# Shaping a minibinder against a LytTR-type protein

Our target is an HTH LytTR-type domain-containing protein from Lactobacillales, or possibly one domain of it. The site offers an exposed strand edge and, beside it, a hydrophobic patch bordered by helices and charged side chains.

Here is the target: MKVTLKYDKRLARDEIGLTAREKNMAVNRIADFAIKEVFRLVAQKDGEQVLVELADVQQIYATNKKVYCFANKQEYLLKERLYQLLERLPNSFVQISRSEIIQLRYVERFIFTRNGIIEIIFKDGQKTSVSRRYFQKIKGALYHA

And here is our starting minibinder, 63 residues long: MSIRINDDGDIIFDFSGDPDVEAQAEMLAMVLEMWEEYLEALDAEDEEEDDDDDDDDDRRRRR

Backbone model:
Amino acid sequence: MKVTLKYDKRLARDEIGLTAREKNMAVNRIADFAIKEVFRLVAQKDGEQVLVELADVQQIYATNKKVYCFANKQEYLLKERLYQLLERLPNSFVQISRSEIIQLRYVERFIFTRNGIIEIIFKDGQKTSVSRRYFQKIKGALYHA
Amino acid sequence: MSIRINDDGDIIFDFSGDPDVEAQAEMLAMVLEMWEEYLEALDAEDEEEDDDDDDDDDRRRRR
Repeated sequence: MKVTLKYDKRLARDEIGLTAREKNMAVNRIADFAIKEVFRLVAQKDGEQVLVELADVQQIYATNKKVYCFANKQEYLLKERLYQLLERLPNSFVQISRSEIIQLRYVERFIFTRNGIIEIIFKDGQKTSVSRRYFQKIKGALYHA
Repeated sequence: MSIRINDDGDIIFDFSGDPDVEAQAEMLAMVLEMWEEYLEALDAEDEEEDDDDDDDDDRRRRR
């Protein structure tokens, strides 16, 4: 099997296209591998490298000059900067402040207060809030989800 | 999914079950827009009450 790599700026930032003449076992294995690599984060826990499935990630946040994700009720250290992650995260992730990104599937409720604050409560009971500068960005993300 | 207003006047958008991101996202965006309009109405009311007296800053809280 011969592989040719082409770059096409018409594809979305988080999109990879695979084109083959016909279905076969080798093509399916390549597609499955690509899907798995796109949907995982390389993280560290207790000094060891760990792979975290994006589907398991509730939040990604920056604090004390480090970036973490919260997944499977645990915190993992990430190597990438927040803006690098934003370039490749799927549309189910929404930036809610300069320092925090959330995944919508883990949100139980949004509370829009009369004080001008948007509060988010996750299904596990944790809370966070949306920074005012991100209200328009959130609206844009929600319409393009 | 449900939308309600609590005793404090907060709008609560509650996801039930697994969210359908596309369908819920559009409704959430509409709730956000309604809420922003509500806040603008409240700000206009407060500005009318305070408009005459100590207005020495150039805040442009326009919509």

The binder's second strand pairs with the target strand carrying Phe110 and Phe112. Its helix lies alongside, bringing binder Leu28, Leu32 and Trp35 onto the patch.

Every structure and binding effect we discuss comes from prediction, and none has been measured. We compare each candidate with the parent, meaning the best design so far. Mutations are always in the binder.

## 1. p.Ala25Arg + p.Glu36Ala

With p.Ala25Arg + p.Glu36Ala, both in the helix, the candidate comes out ahead in the prediction. Ala25 touches only target Leu142. Arginine keeps that contact, lies against target Asn91 and hydrogen-bonds to the backbone of Asn91, Ala141 and Leu142. Meanwhile, position 36 trades a hydrogen bond to target Gln136 and a salt bridge to Lys139 for contact with Phe135.

Arginine's reach plausibly drives the gain, but the pair doesn't separate the two effects. This becomes the parent.

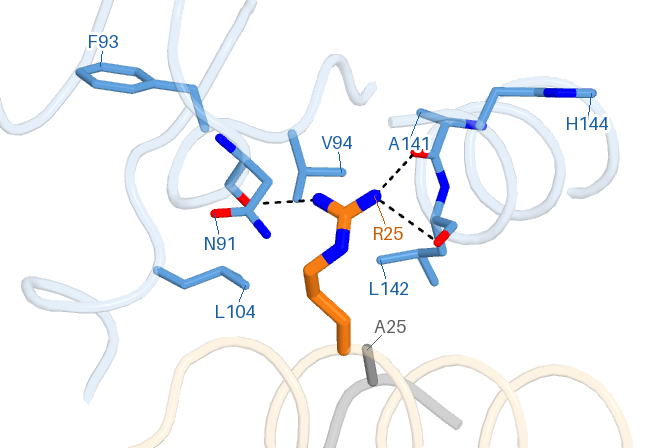
Here p.Ala25Arg is shown near target Asn91, Ala141 and Leu142, with the old side chain gray, the new one orange and target residues blue. Only one of the repeated predictions is pictured each time, with dashes for its possible hydrogen bonds; only those that persist from model to model count as bonds in the text.

## 2. p.Asp20Pro

The loop mutation p.Asp20Pro is predicted to be tolerated, with no gain. Neither residue makes lasting contact with the target, and the loop apparently accommodates proline's restricted backbone. We keep the parent.

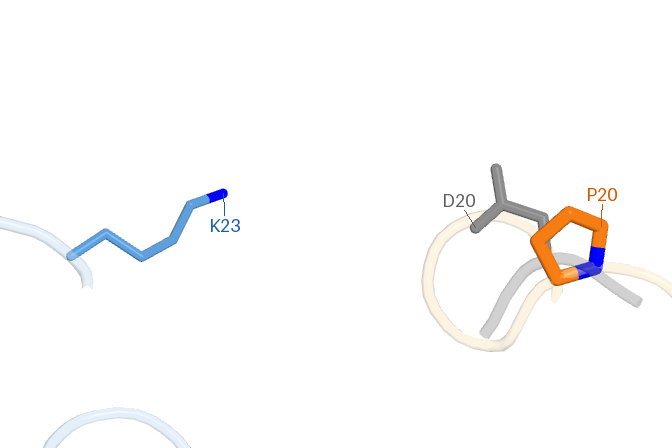
The mutation p.Asp20Pro is drawn with target Lys23.

## 3. p.Gln24Leu + p.Asp43Gln

In the helix, p.Gln24Leu + p.Asp43Gln leaves the prediction about level. Position 24 only grazes target Leu104, as glutamine or leucine, so the added hydrophobicity finds little to cover. Position 43 loses a marginal contact with target Arg132. Neither mutation is kept.

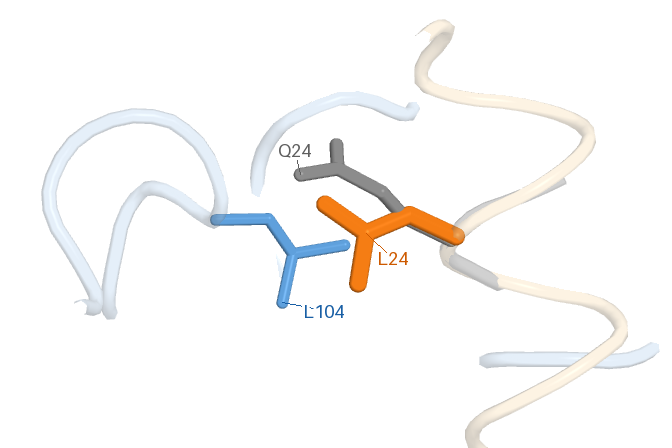
Here we see p.Gln24Leu beside target Leu104.

## 4. p.Asp10Leu + p.Leu32Val

The candidate carrying p.Asp10Leu + p.Leu32Val underperforms badly in silico and is dropped. In the parent, strand residue Asp10 rests against target Ile111 and Thr113 and hydrogen-bonds to the backbone of Arg114. Helix residue Leu32 meets target Phe112, Phe135 and Ile138.

The candidate cannot be placed reliably, so we have no new contacts to read. Leucine's side chain cannot supply that hydrogen bond, and valine is shorter and less suited to a helix. Either could matter.

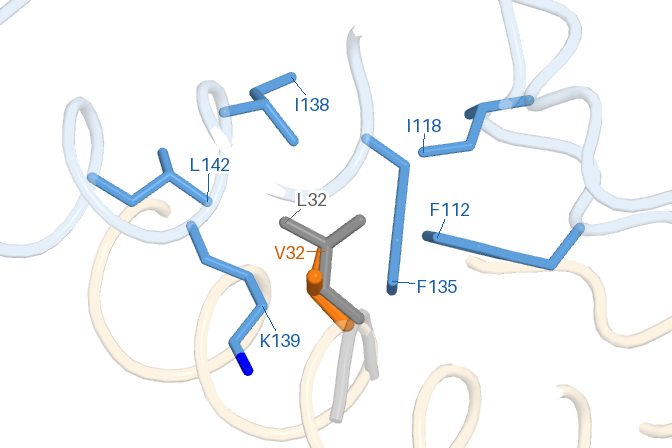
This view shows p.Leu32Val among target Phe112, Phe135 and Ile138.

## 5. p.Phe13Leu

With the strand mutation p.Phe13Leu, the binder is predicted to bind more tightly. Leucine preserves the backbone hydrogen bond and packing with target Phe110, but gives up Phe112. Elsewhere, binder Leu28 picks up target Phe112, binder Ile12 meets target Arg109, and binder Gln24 hydrogen-bonds to the backbone of target Leu104, although binder Phe15 loses Leu104.

A smaller hydrophobic residue may let strand and helix settle better onto the site. We take this as the parent.

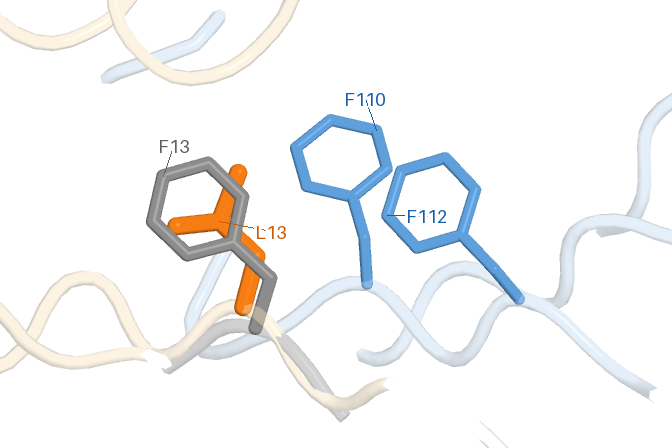
Target Phe110 and Phe112 are shown with p.Phe13Leu.

## 6. p.Glu48Trp + p.Asp52Asn

By the score, p.Glu48Trp + p.Asp52Asn is on a par with the parent, which stays. Both positions lie far along the helix, without stable target contacts before or after. Even tryptophan presumably needs a surface within reach to contribute.

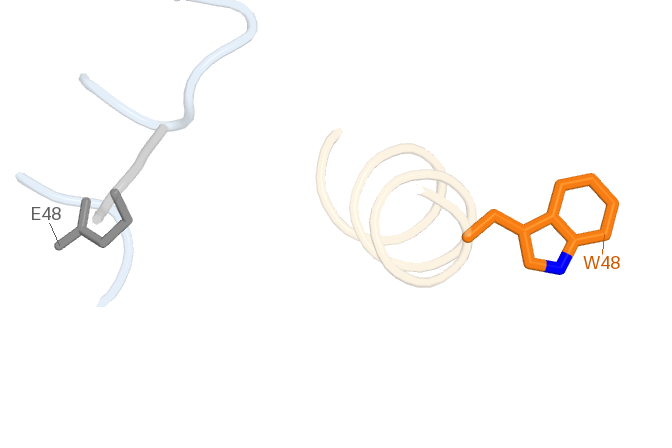
For p.Glu48Trp, the old binder is overlaid on the new pose, with no target residue near enough to draw.

## 7. p.Ile11Asp + p.Trp35Ser

The pair p.Ile11Asp + p.Trp35Ser is predicted to be severely damaging. From the helix, Trp35 contacts target Phe112, Gly116, Ile117, Ile118 and Phe135, and hydrogen-bonds to the backbone of Thr113. Serine retains only Phe135, and the binder shifts.

On the strand, Asp11 keeps isoleucine's backbone pairing and contact with target Phe112, but puts a charge against that ring. Both the vacated space and the charge probably cost something, and we discard the candidate.

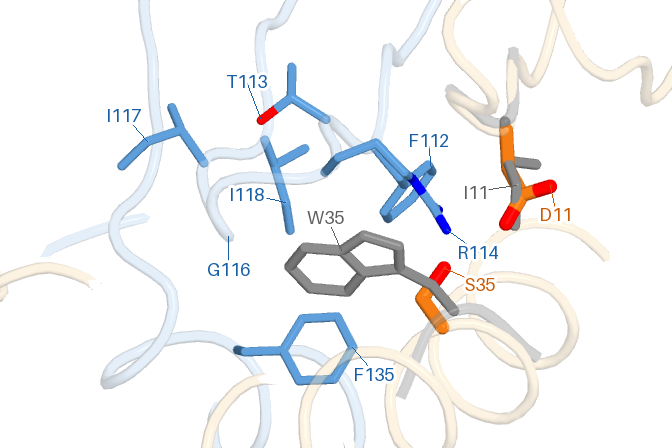
The mutations p.Ile11Asp + p.Trp35Ser appear with target Phe112, Thr113, Ile118 and Phe135.

## 8. p.Asp10Arg + p.Val31Glu

Next, p.Asp10Arg + p.Val31Glu comes out far behind in the prediction and is set aside. No dependable placement emerges, so we reason from the parent. Arginine reverses the charge of binder Asp10 and is unlikely to reproduce its hydrogen bond to the target backbone at Arg114. Glutamate introduces charge where helix residue Val31 touches target Phe112. We cannot divide the blame.

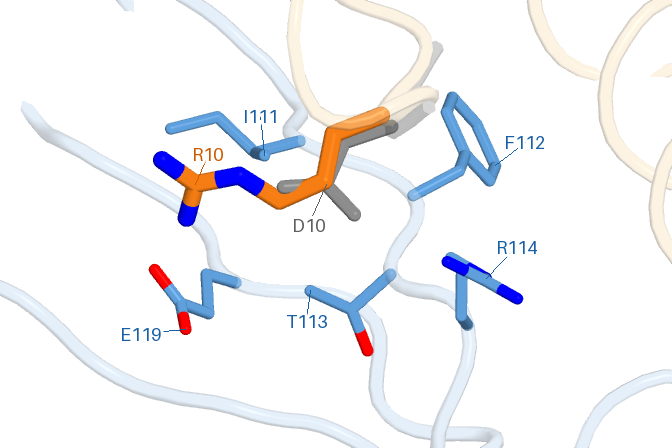
Here p.Asp10Arg is drawn near target Ile111, Thr113 and Arg114.

## 9. p.Leu32Met + p.Glu48Ser

The combination p.Leu32Met + p.Glu48Ser roughly matches the parent in silico and is not kept. Methionine holds leucine's contacts with target Phe112, Phe135 and Ile138, though not Lys139, while position 48 stays clear of the target. A salt bridge between binder Asp18 and target Lys123 disappears at no evident cost.

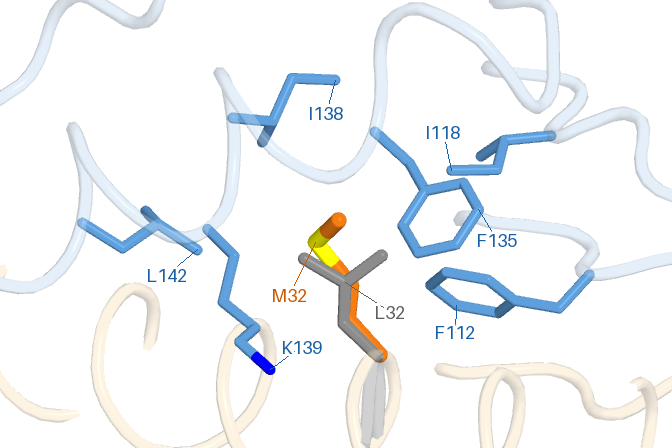
We see p.Leu32Met with target Phe112, Phe135, Ile138 and Lys139.

## 10. p.Leu13Trp + p.Glu33Ile

With p.Leu13Trp + p.Glu33Ile, the candidate is far inferior by the score, and the parent stands. Its position on the target is uncertain. Tryptophan may crowd the space where Leu13 meets target Phe110. Isoleucine, in the helix, cannot replace Glu33's salt bridge to target Lys139 or its hydrogen bond to Tyr143. This candidate alone cannot distinguish those explanations.

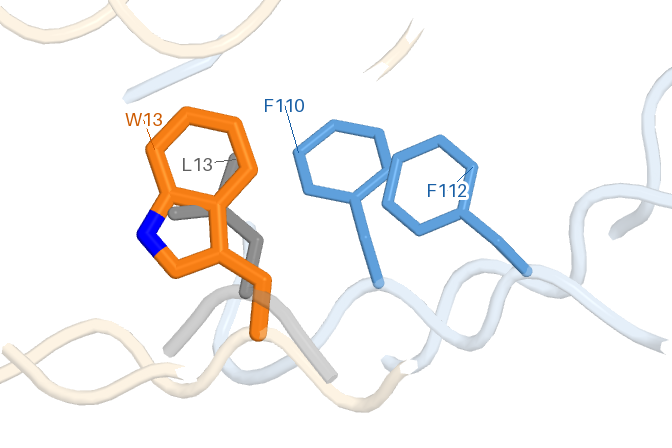
This close-up shows p.Leu13Trp beside target Phe110 and Phe112.

## 11. p.Leu32Met

On its own, p.Leu32Met is predicted to be neutral. Again methionine covers target Phe112, Phe135 and Ile138 and lets go of Lys139. A flexible hydrophobic chain seems an adequate substitute for leucine here, but the parent stays.

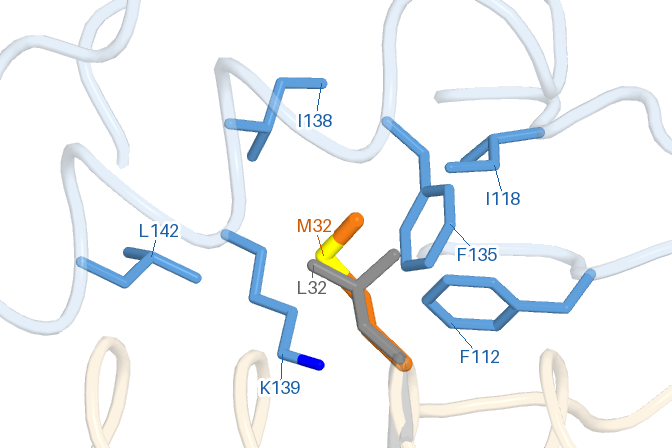
Target Phe112, Phe135 and Ile138 are drawn around p.Leu32Met.

## 12. p.Phe15Met

In the loop after the strand, p.Phe15Met makes little difference to the prediction. Like phenylalanine, methionine sits against target Val107 and Phe110 and pairs its backbone with Glu108, suggesting that the ring is dispensable. The bridge from binder Asp18 to target Lys123 is again lost. We retain phenylalanine.

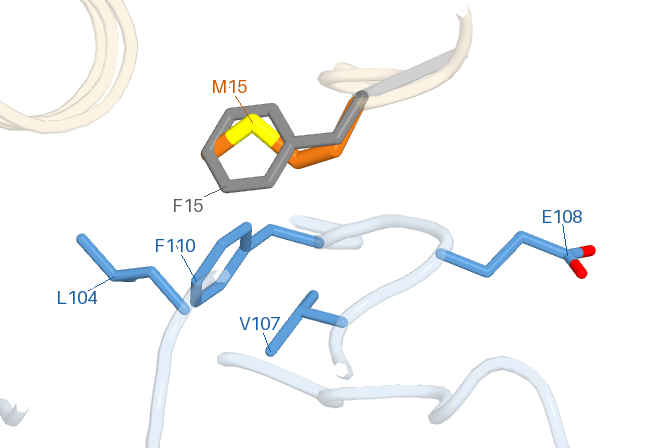
Here p.Phe15Met appears with target Val107, Glu108 and Phe110.

## 13. p.Glu33Asp

Shortening a helix side chain through p.Glu33Asp leaves the candidate about even by the score. Aspartate keeps the salt bridge to target Lys139 and the hydrogen bond to Tyr143, losing only the packing against that lysine. The parent is unchanged.

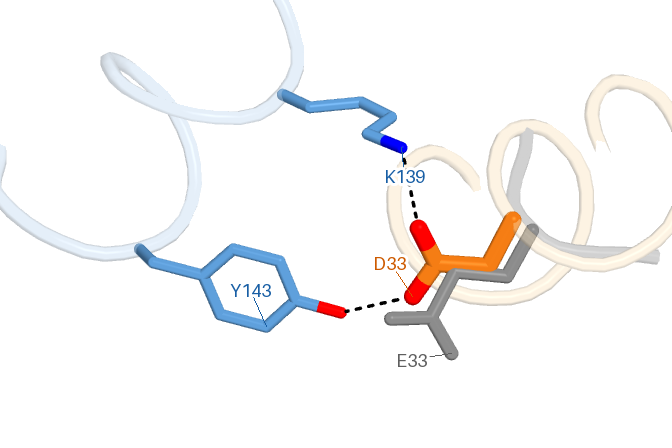
The mutation p.Glu33Asp is shown with target Lys139 and Tyr143.

## 14. p.Glu33Arg

Reversing the charge with p.Glu33Arg is predicted to be tolerated, without improving on the parent, which we keep. Arginine merely brushes target Lys139 and Tyr143, so both polar bonds are gone. We can infer that they contribute little, which turns suspicion toward the tryptophan in candidate 10.

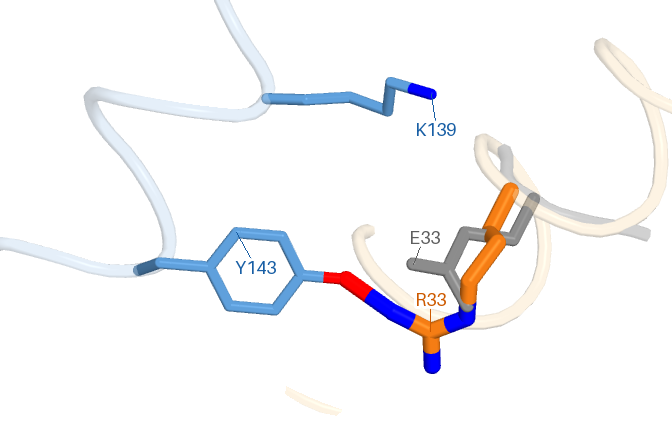
Target Lys139 and Tyr143 are shown beside p.Glu33Arg.

## 15. p.Glu47Ala + p.Asp53Ala

The candidate with p.Glu47Ala + p.Asp53Ala performs much like the parent in silico and is not adopted. Neither of these distant helix positions engages the target, as an acid or as alanine. Binder Leu32 loses its contact with target Lys139, with no apparent penalty.

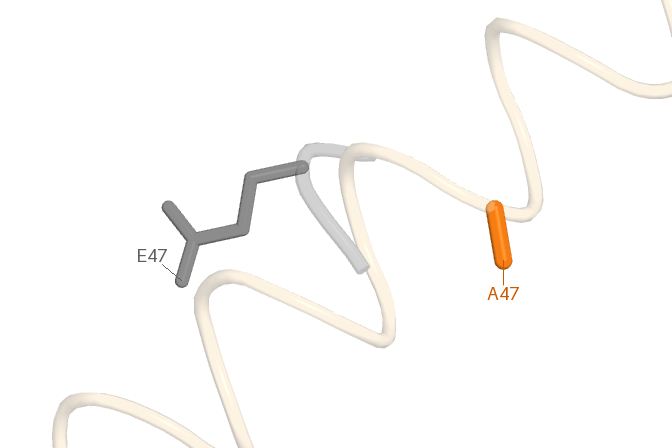
The old binder is superimposed on the new pose at p.Glu47Ala, where no target residue is close enough to show.

## 16. p.Asp10Val + p.Leu32Gln

With p.Asp10Val + p.Leu32Gln, the binder is predicted to bind much more weakly. Val10 only skims the target strand and lacks aspartate's hydrogen bond to target Arg114. Gln32 still meets target Phe112 and Phe135 but loses Ile138 and Lys139, and binder Leu28 comes off Phe112.

A missing hydrogen bond and a polar amide in a greasy patch are both plausible causes. We reject the pair.

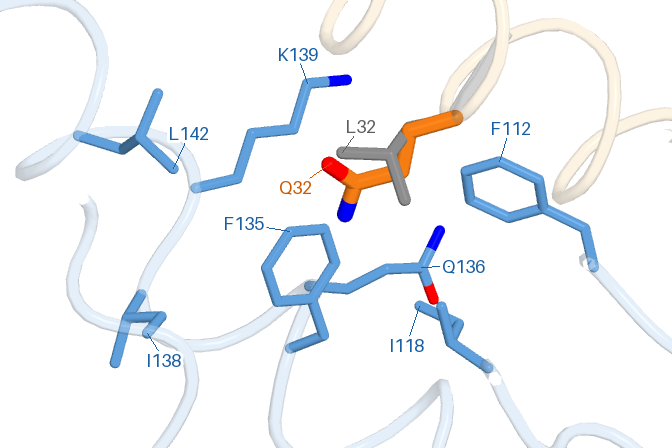
This view places p.Leu32Gln among target Phe112, Phe135, Ile138 and Lys139.

## 17. p.Leu32Met + p.Ala36Glu

The pair p.Leu32Met + p.Ala36Glu outperforms the parent in silico. Where Ala36 hardly reaches target Phe135, the restored glutamate hydrogen-bonds to Gln136 and lies along Lys139, forming a salt bridge. Met32 keeps all of leucine's partners, including that lysine.

Because methionine alone is neutral on this same parent, the gain points to Glu36, possibly in cooperation with Met32. It also suggests that candidate 1 advances despite losing this glutamate. Both mutations go forward.

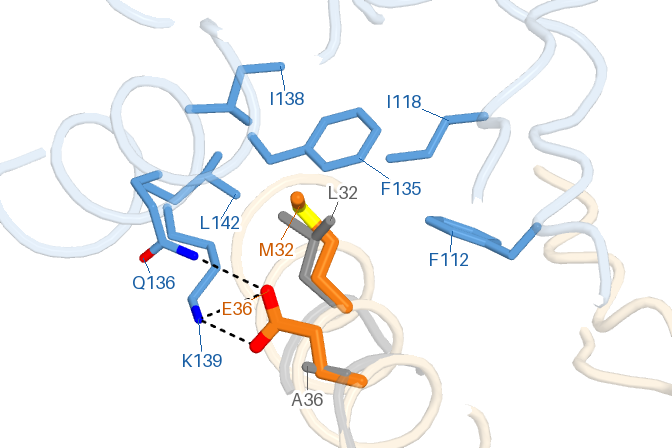
We see p.Leu32Met + p.Ala36Glu with target Phe112, Phe135, Gln136 and Lys139.

## 18. p.Glu36Lys + p.Leu39Pro

Against the new parent, p.Glu36Lys + p.Leu39Pro is inferior by the score and is not kept. Lysine gives up the bonds to target Gln136 and Lys139 for glancing contacts with Arg132 and Phe135. Proline loses leucine's contact with target Arg114, and the binder moves. Charge repulsion and a proline-distorted helix could each contribute.

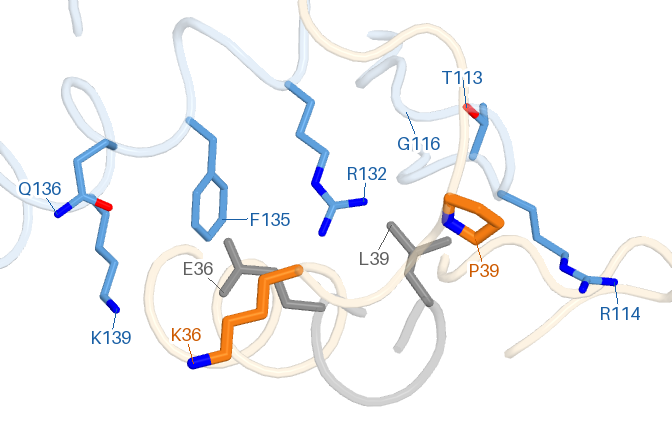
Here p.Glu36Lys + p.Leu39Pro is drawn with target Arg114, Arg132, Gln136 and Lys139.

## 19. p.Leu13Trp + p.Glu22His

The candidate carrying p.Leu13Trp + p.Glu22His falls far behind in the prediction, so the parent stays. Trp13 maintains pairing and packing with target Phe110 and adds Phe112. Yet binder Leu28 loses Phe112, binder Gln24 loses its hydrogen bond to target Leu104, and binder Asp18 loses target Lys123. In the helix, His22 lacks glutamate's hydrogen bond to target Asn91.

This largely reverses the contact changes of candidate 5. Bulk at position 13 may hold the helix away, though histidine could share responsibility.

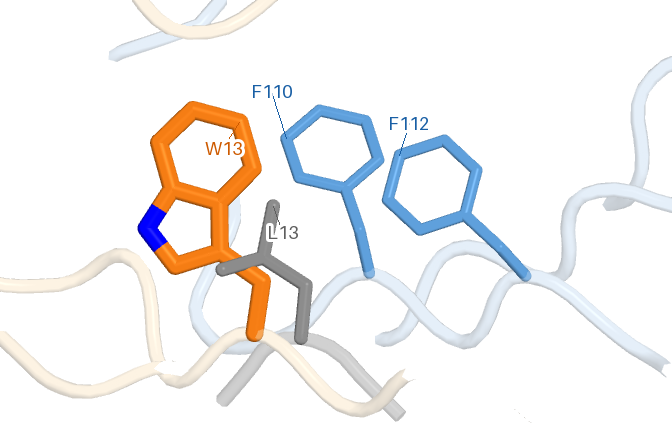
The mutation p.Leu13Trp appears next to target Phe110 and Phe112.

## The resulting design

The best design is candidate 17, far superior to the start by the score, with a confidently predicted interface. Its net change is p.Phe13Leu + p.Ala25Arg + p.Leu32Met, since position 36 returns to glutamate.

Here is its sequence: MSIRINDDGDIILDFSGDPDVEAQREMLAMVMEMWEEYLEALDAEDEEEDDDDDDDDDRRRRR

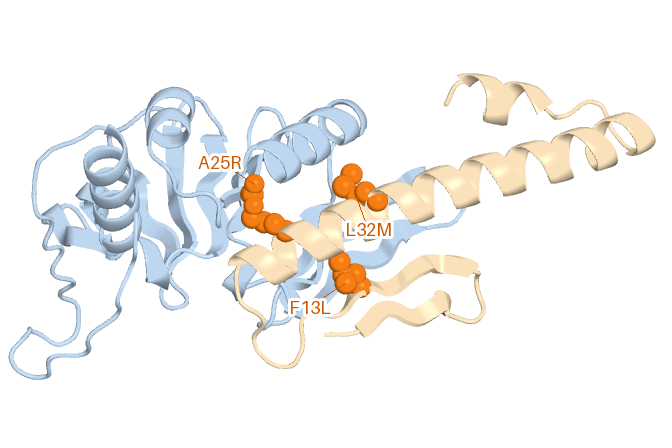
The whole final complex shows the target in pale blue, the binder in pale orange and the side chains that differ from the start as orange spheres.

## What this target wants from a binder

The predictions favor a binder whose residues 10 to 15 run along the target's strand edge, with a helix covering the hydrophobic patch around target Phe112. At binder position 13, they prefer leucine to an aromatic ring, and that is our cleanest lesson. Position 15 accepts phenylalanine or methionine, and position 32 leucine or methionine. Binder Asp10, Ile11, Val31 and Trp35 look worth preserving, although that evidence comes from paired mutations, as does the case against tryptophan at 13.

At the rim, the favored design uses Arg25 to reach the target backbone and Glu36 to meet target Gln136 and Lys139. Binder position 33 tolerates either charge, and mutations far along the helix bring no predicted benefit.

The predictions argue against crowding position 13, shrinking Trp35, placing polar or charged groups against target Phe112, and combining a positive charge at 36 with proline in the contacting helix.